# Designing a nanobody against a Haloarcula halobacterial output domain-containing protein

Target sequence: MTRHVQPTESVSEAVVKAVSTTEDCRPTALPPLYNAVNPEALDKIFTVTNNETPTRSGQITFQYSDSVVRIRTNGSPTVQASKRSEGSE

Starting nanobody, numbered sequentially along the chain: EVQLVESGGGLVQPGGSLTLSCAASGFTISNYYMAWYRQAPGKKRELVAGISDDGRTHYMDSVKGRFTISRDNAKNSVYLQMNSLRAEDTAVYYCAAFSDNYIGPSYWGQGTLVTVSS

In silico complex, binder last:
Amino acid sequence: MTRHVQPTESVSEAVVKAVSTTEDCRPTALPPLYNAVNPEALDKIFTVTNNETPTRSGQITFQYSDSVVRIRTNGSPTVQASKRSEGSE
Amino acid sequence: EVQLVESGGGLVQPGGSLTLSCAASGFTISNYYMAWYRQAPGKKRELVAGISDDGRTHYMDSVKGRFTISRDNAKNSVYLQMNSLRAEDTAVYYCAAFSDNYIGPSYWGQGTLVTVSS
């Protein structure tokens, strides 16, 4: 599934919500994101800073719970989550 | 003042057992995800076991069946029962508390050393 990061949420929150939807569970049923990545570092990478070029293209991919997570910054940040065992064609 | 204080570490022979305790003060663990991490010299800190506020548990593969995490909210404490200890379990063990699962730990303990050696 693909989720656009909302203005009022962090990238880390968006990741937890995207994975919970993909795994069909409540967000609170997931282990801490910290076990997969540093949430503070993740949020800093995708934060637009003062007087900077905010349209950097980039992508991060990692495993979290039973899902593969892909974060892209081409335009607004988006989070894509898919189950690991469903590497289908 | 908020503190997590680990205890129960020490020197033990392979195949032995230890019980680690983590006592919280300055806050109530009832609504926190509680976890044990460990860090061996030259290695990164890794999750050992975690327990949610409603009792769901998670374990790293290498400790499943040997380690058991539990919580006692009335004593404001978390425990790690470690059985069938191996040399690779040698590390400093840390207790951590998470207020949310999309941020890092709110609190860390100072650590307790477990050494598994003959």

Every structure here is computed, and every judgment of binding rests on a score for a predicted interface rather than on a measurement.

## Trial 1: H58W/N101F

H58W/N101F is predicted to bind far worse than the starting design, which remains the running best. Binder H58, in CDR2, originally rests against target P31. Binder N101, in CDR3, hydrogen-bonds to the backbone of target P27 and L30, lies against P32, and makes a main-chain hydrogen bond with L33. Phenylalanine cannot supply asparagine's side-chain hydrogen bonds, but the variant has no reliable modelled position, and neither replacement can be blamed alone.

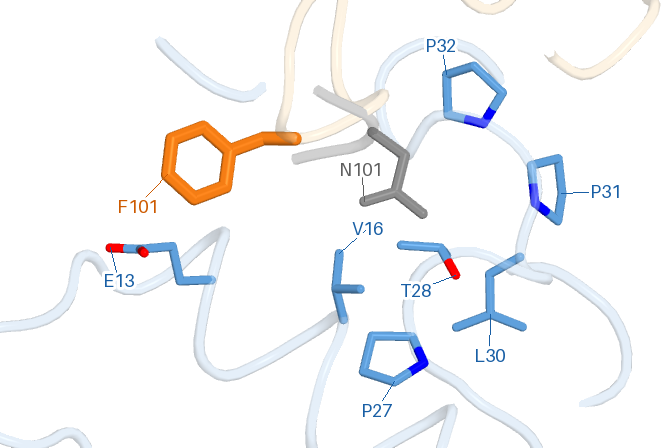
N101F overlaid on the earlier pose near target P27, T28, L30, P31 and P32, with the old side chain gray, the new one orange and target residues blue. Here and below, any dashes link polar atoms that lie close in one sampled model; the text counts only contacts that most of the models share.

## Trial 2: I103V/P105Y

The CDR3 pair I103V/P105Y is far inferior by the score and is dropped. In the running best, binder I103 only grazes target Y34 and P39, while binder P105 sits against target Y34. The variant cannot be placed with confidence. Exchanging a compact, rigid proline for tyrosine may disturb the loop's shape or crowd that contact.

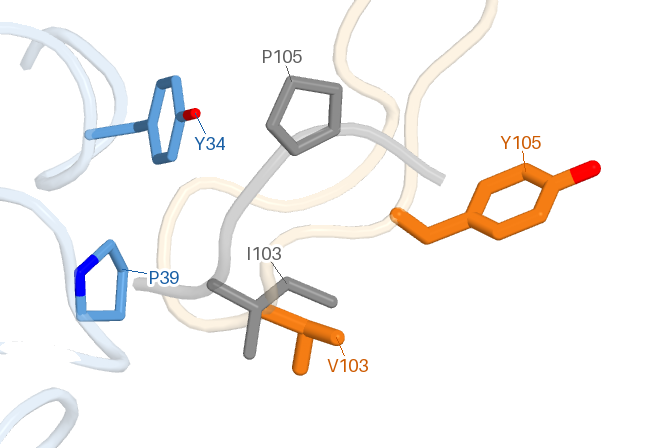
I103V/P105Y beside target Y34 and P39.

## Trial 3: R56Y/I103E

R56Y/I103E leaves predicted binding about level, so the running best stands. In CDR2, binder Y56 meets target A29 as arginine does. Binder E103, like isoleucine, only brushes target Y34 and P39. Both replacements alter charge, which suggests that charge at these positions matters little in this pose, unless the effects cancel.

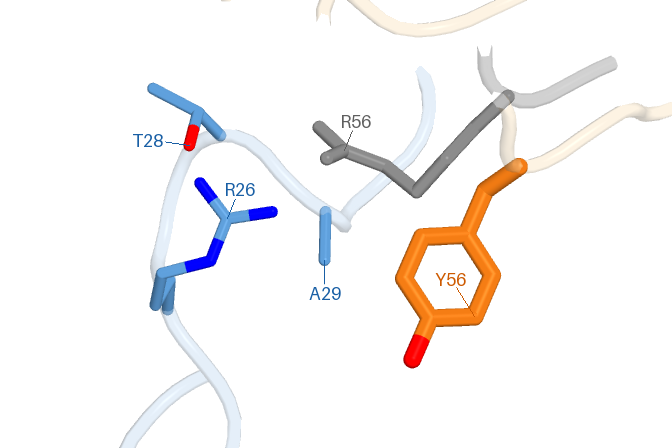
R56Y near target R26, T28 and A29.

## Trial 4: H58A/Y102H

H58A/Y102H is expected to hurt binding and is not kept. Alanine removes the binder ring that touches target P31. Histidine puts a smaller, more polar ring where binder Y102, in CDR3, lies along target helix residues S12, E13 and V16. Lost packing is a plausible cause, though the new contacts are too uncertain to confirm it.

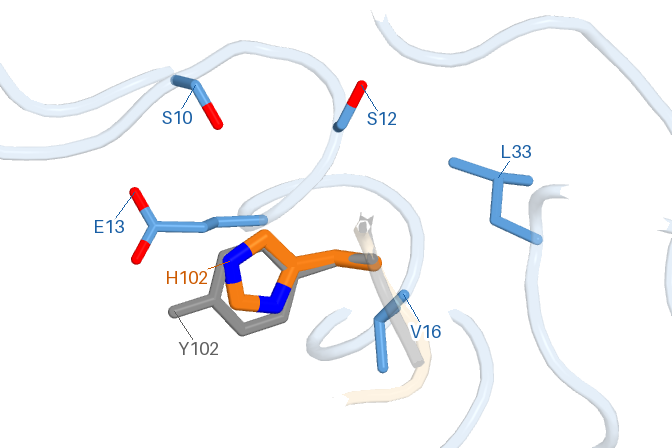
Y102H with target S12, E13, V16 and L33.

## Trial 5: R56W/N101F

R56W/N101F is predicted to bind far better and becomes the running best. Binder position 56 shifts its contact from target A29 to R26. Tryptophan offers a broad face suited to an arginine side chain, and the replacement also removes a positive charge near that target residue.

Binder F101 gives up asparagine's hydrogen bonds and settles against target P27, T28, P31 and P32. Proline rings are good partners for an aromatic ring, so this stretch may reward nonpolar coverage. Elsewhere, binder Y37 gains packing with target N35 and binder I103 with target E40, while binder Y102 loses target S12.

Neither replacement earns the credit alone. N101F also appears in trial 1 with the opposite outcome, so the accompanying residues evidently matter.

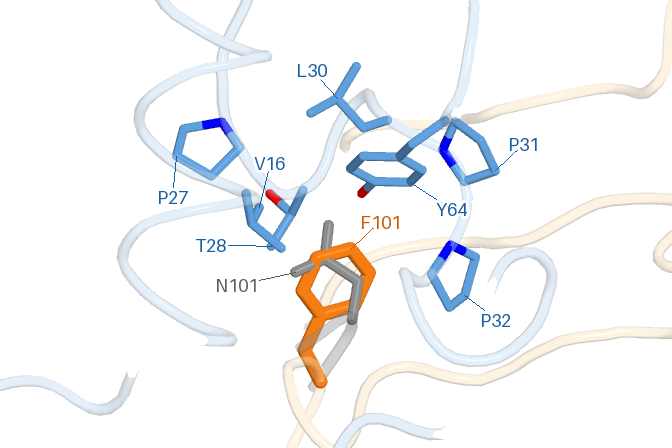
N101F among target P27, T28, L30, P31 and P32.

## Trial 6: F98Y/F101W/P105L

By the score, F98Y/F101W/P105L is far inferior to the running best, which stays R56W/N101F. Before these CDR3 replacements, binder F98 touches target P32, binder F101 covers the proline-rich stretch, and binder P105 lies by target Y34. Each new side chain is larger, so crowding is possible, but no dependable pose emerges to show it.

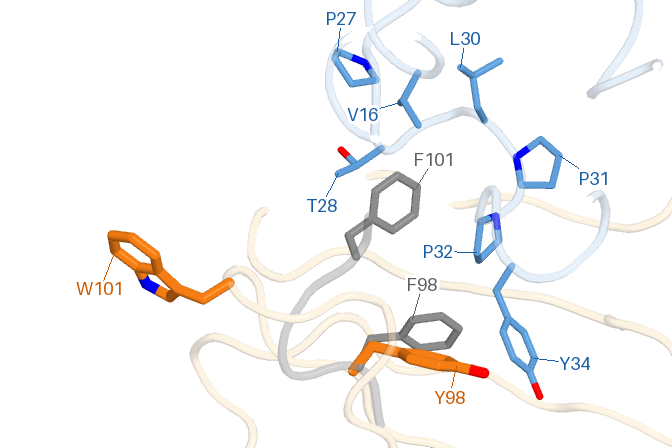
F98Y/F101W overlaid on the earlier pose near target P27, P31, P32 and Y34.

## Trial 7: Y102I/I103H/G104D

Y102I/I103H/G104D is expected to hurt binding greatly and is set aside. In the running best, binder Y102 contacts target E13 and V16, binder I103 meets target E40, and binder G104 skims target Y34. The variant's placement is uncertain. Losing the aromatic ring could weaken the helix contact, and replacing glycine could restrict the CDR3 backbone.

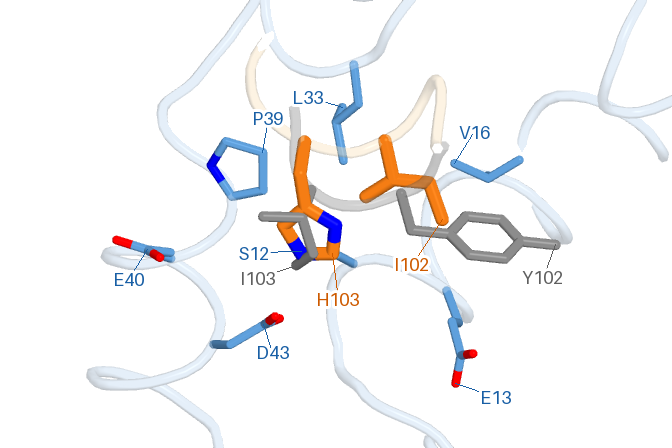
Y102I/I103H near target E13, V16, P39 and E40.

## Trial 8: Y102T/P105A

With Y102T/P105A, the nanobody is predicted to bind much worse, and the running best is unchanged. Threonine has less reach than tyrosine toward target E13 and V16, and alanine lacks the proline ring that meets target Y34. No trustworthy pose results, so reduced packing and a looser CDR3 remain inferences.

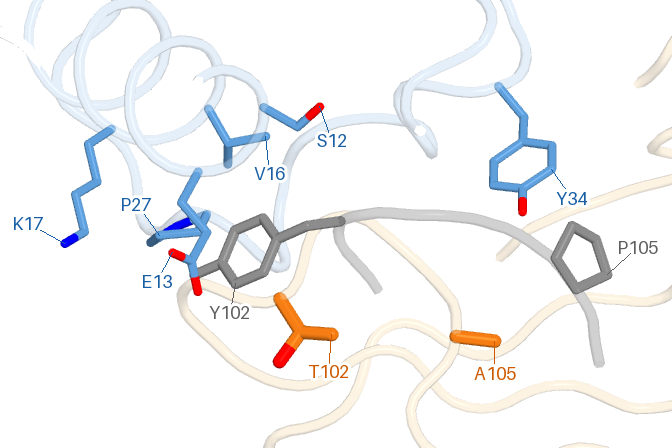
Y102T/P105A with target E13, V16 and Y34.

## Trial 9: W56F/H58L/F101N

W56F/H58L/F101N proves far inferior by the score and is not carried forward. Binder F56 loses tryptophan's contact with target R26 and scarcely reaches A29, while binder L58 keeps target P31 but loses L30. Binder N101 recovers its hydrogen bonds to the backbone of target P27, L30 and L33, yet its packing shrinks to P32.

A salt bridge appears between binder D53 and target R26, and binder Y33 and Y37 pick up target P31 and Y34, respectively. Binder I103 loses target E40. The added polar bonds apparently fail to repay the lost packing, a reminder that more hydrogen bonds need not mean a better design.

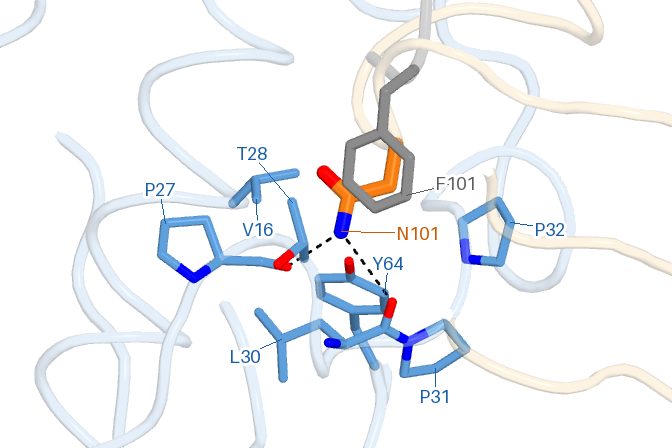
F101N beside target P27, L30, P31 and P32.

## Trial 10: Y33E/H58I/Y102L

Y33E/H58I/Y102L is expected to hurt binding severely, leaving the running best in place. It removes a ring from each CDR: binder Y33 on target P32, binder H58 on target L30 and P31, and binder Y102 on target E13 and V16. A carboxylate and branched aliphatic groups may cover these surfaces poorly, although the prediction settles on no clear arrangement.

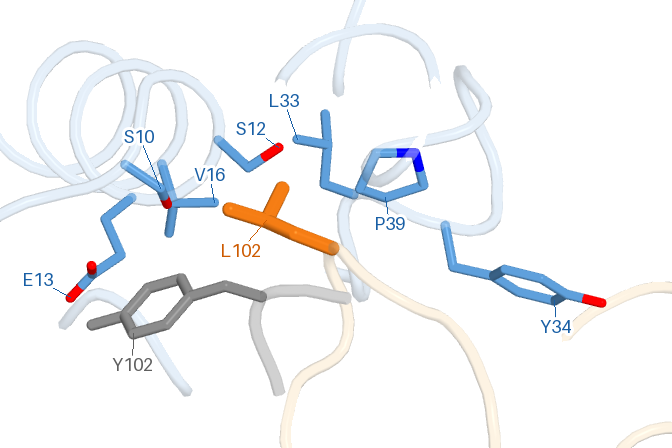
Y102L overlaid on the earlier pose near target S12, E13, V16 and L33.

## Trial 11: W56Y/F101A

W56Y/F101A is predicted to bind far worse and is discarded. Binder Y56 loses target R26 and only grazes A29, much as phenylalanine does in trial 9. Binder A101 touches target V16 and makes a main-chain hydrogen bond with L33, but no longer covers P27, T28, P31 and P32.

Around them, binder Y33 gains target P31, and binder Y37 and F98 gain target Y34. Packing is lost between binder Y37 and target N35, and between binder I103 and target E40. The result supports the value of binder W56 and F101 together without separating their contributions.

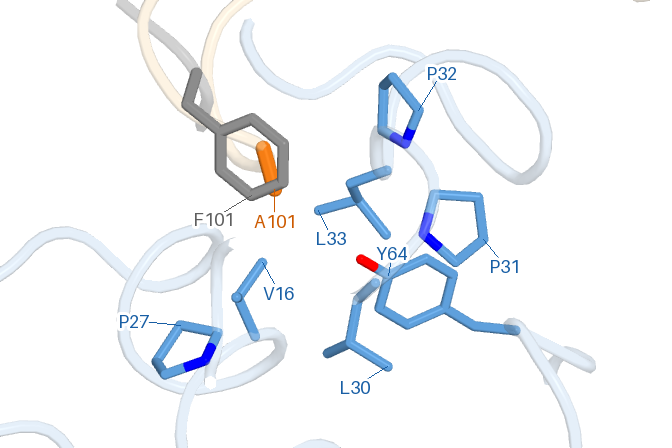
F101A with target V16, P27, P31, P32 and L33.

## Trial 12: S52R/H58Y

The CDR2 pair S52R/H58Y is greatly inferior by the score and is not adopted. Binder S52 previously makes only glancing contact with target T28, while binder H58 lies against target L30 and P31. A long, positive arginine might crowd this region or repel target R26, but without a credible pose the cause stays open.

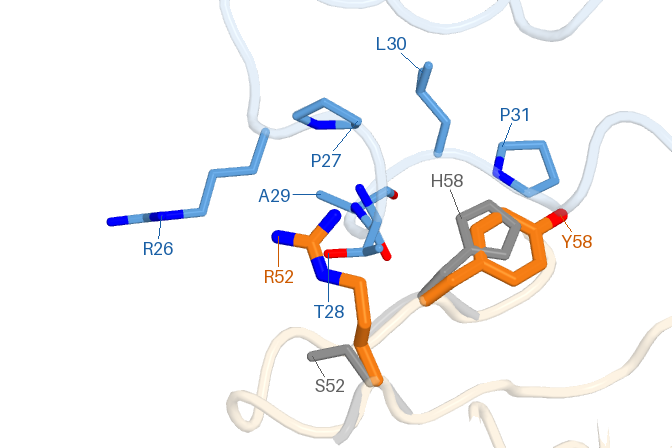
S52R/H58Y overlaid on the earlier pose near target R26, T28, L30 and P31.

## Trial 13: H58W/S99A/I103M

H58W/S99A/I103M is expected to help binding, and these replacements join R56W/N101F in the running best. Binder W58 retains target P31 but not L30. In CDR3, position 99 has no steady target contact as either serine or alanine. Binder M103 rests on target P39 where isoleucine meets E40, plausibly a better match for a flexible nonpolar side chain.

Binder Y37 loses both its hydrogen bond and its packing with target N35, so the contacts do not fully explain the gain, and no single replacement can claim it. The H58W/N101F pair from trial 1 is now present in the running best, showing that its effect depends on the surrounding sequence.

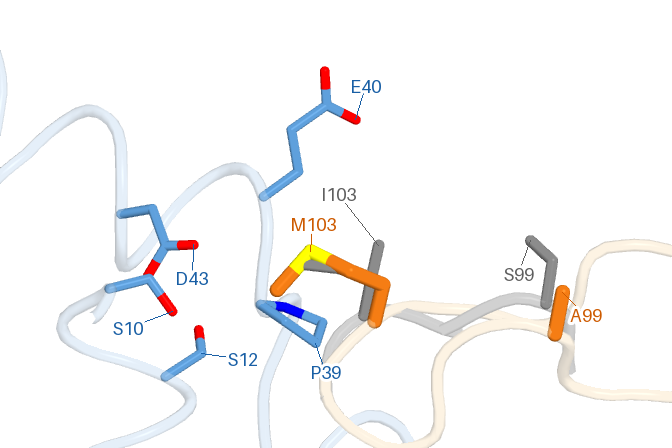
S99A/I103M with target P39, E40 and D43.

## Trial 14: S52N/F101S

Against the updated running best, S52N/F101S is predicted to bind much worse and is rejected. Asparagine enlarges binder position 52, at the fringe of target T28. Serine removes the binder ring that spans target P27, T28, P31 and P32. Lost coverage is a reasonable explanation, though the variant's contacts cannot be assigned reliably.

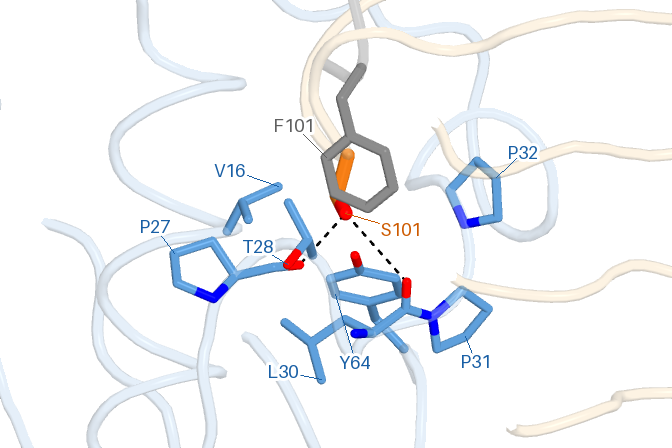
F101S near target P27, T28, P31 and P32.

## Trial 15: F101P/M103V

F101P/M103V is far inferior by the score, so the running best holds. Proline reaches less far than phenylalanine toward the target's proline-rich stretch and constrains the CDR3 backbone. Valine shortens the binder side chain that meets target P39. Either could contribute, and the bound arrangement is unresolved.

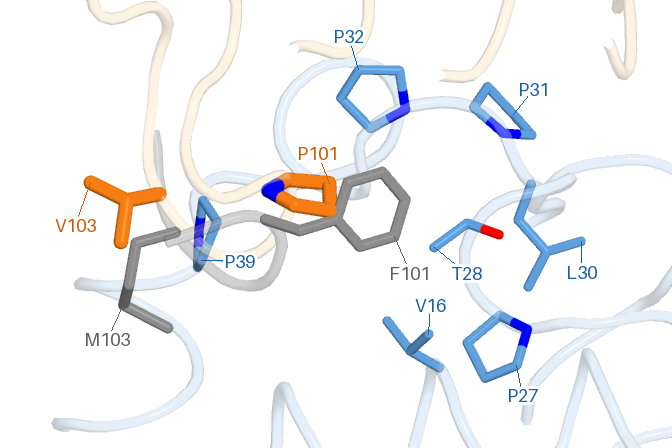
F101P/M103V beside target P27, P31, P32 and P39.

## Trial 16: F101S/M103Y

F101S/M103Y is expected to hurt binding sharply and is not retained. Serine again removes the ring facing target P27, T28, P31 and P32, while tyrosine replaces the methionine on target P39. No convincing pose is found. With trials 9, 11, 14 and 15, this suggests that smaller residues at binder position 101 serve poorly, although each comes with other replacements.

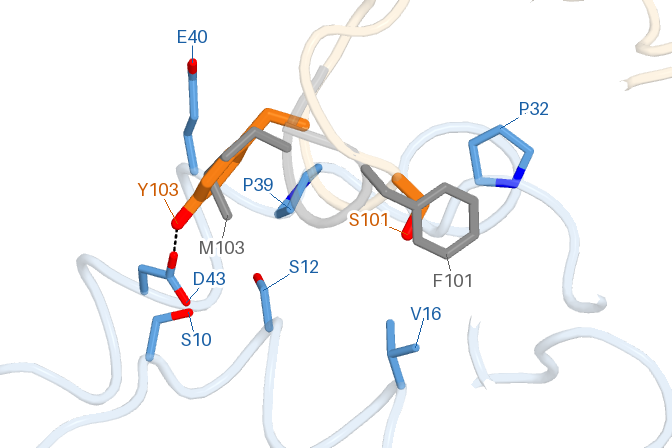
F101S/M103Y with target V16, P32, P39 and E40.

## The overall best: R56W/H58W/S99A/N101F/I103M

The design from trial 13 is the overall best. It is predicted to bind far better than the start, and its interface is modelled with moderate confidence.

Final sequence: EVQLVESGGGLVQPGGSLTLSCAASGFTISNYYMAWYRQAPGKKRELVAGISDDGWTWYMDSVKGRFTISRDNAKNSVYLQMNSLRAEDTAVYYCAAFADFYMGPSYWGQGTLVTVSS

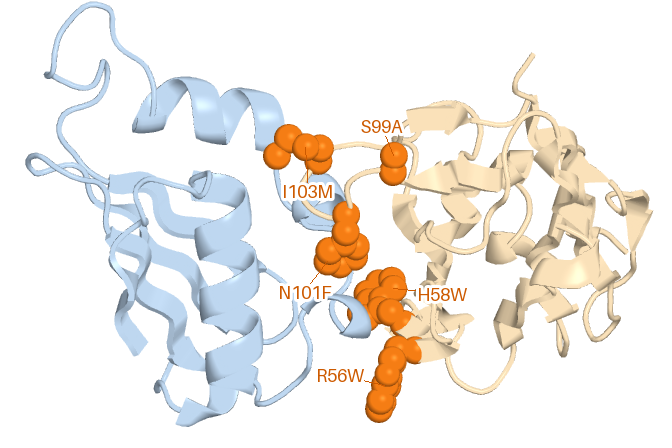
The whole final complex, with the target pale blue, the binder pale orange and the R56W/H58W/S99A/N101F/I103M side chains as orange spheres.

## What this target wants from a binder

The predictions favor aromatic coverage of the target stretch from R26 to P32. Binder F101 spans target P27, T28, P31 and P32, while binder W56 lies against target R26, which also forms a salt bridge with binder D54. Binder W58 meets target P31, and binder Y33 and F98 meet target P32.

Around this center, the favored design keeps binder Y102 on target E13 and V16, with a flexible nonpolar M103 on target P39. The binder's compact P105 and framework Y37 contact target Y34, and its framework L47 touches target P31 and N35.

The predictions disfavor variants that shrink binder W56, exchange F101 for smaller residues or tryptophan, or replace S52, Y102 or P105. They also disfavor trading broad ring packing for polar bonds at the proline-rich stretch. Because every trial changes several residues, these preferences apply most securely to combinations, above all binder W56 together with F101.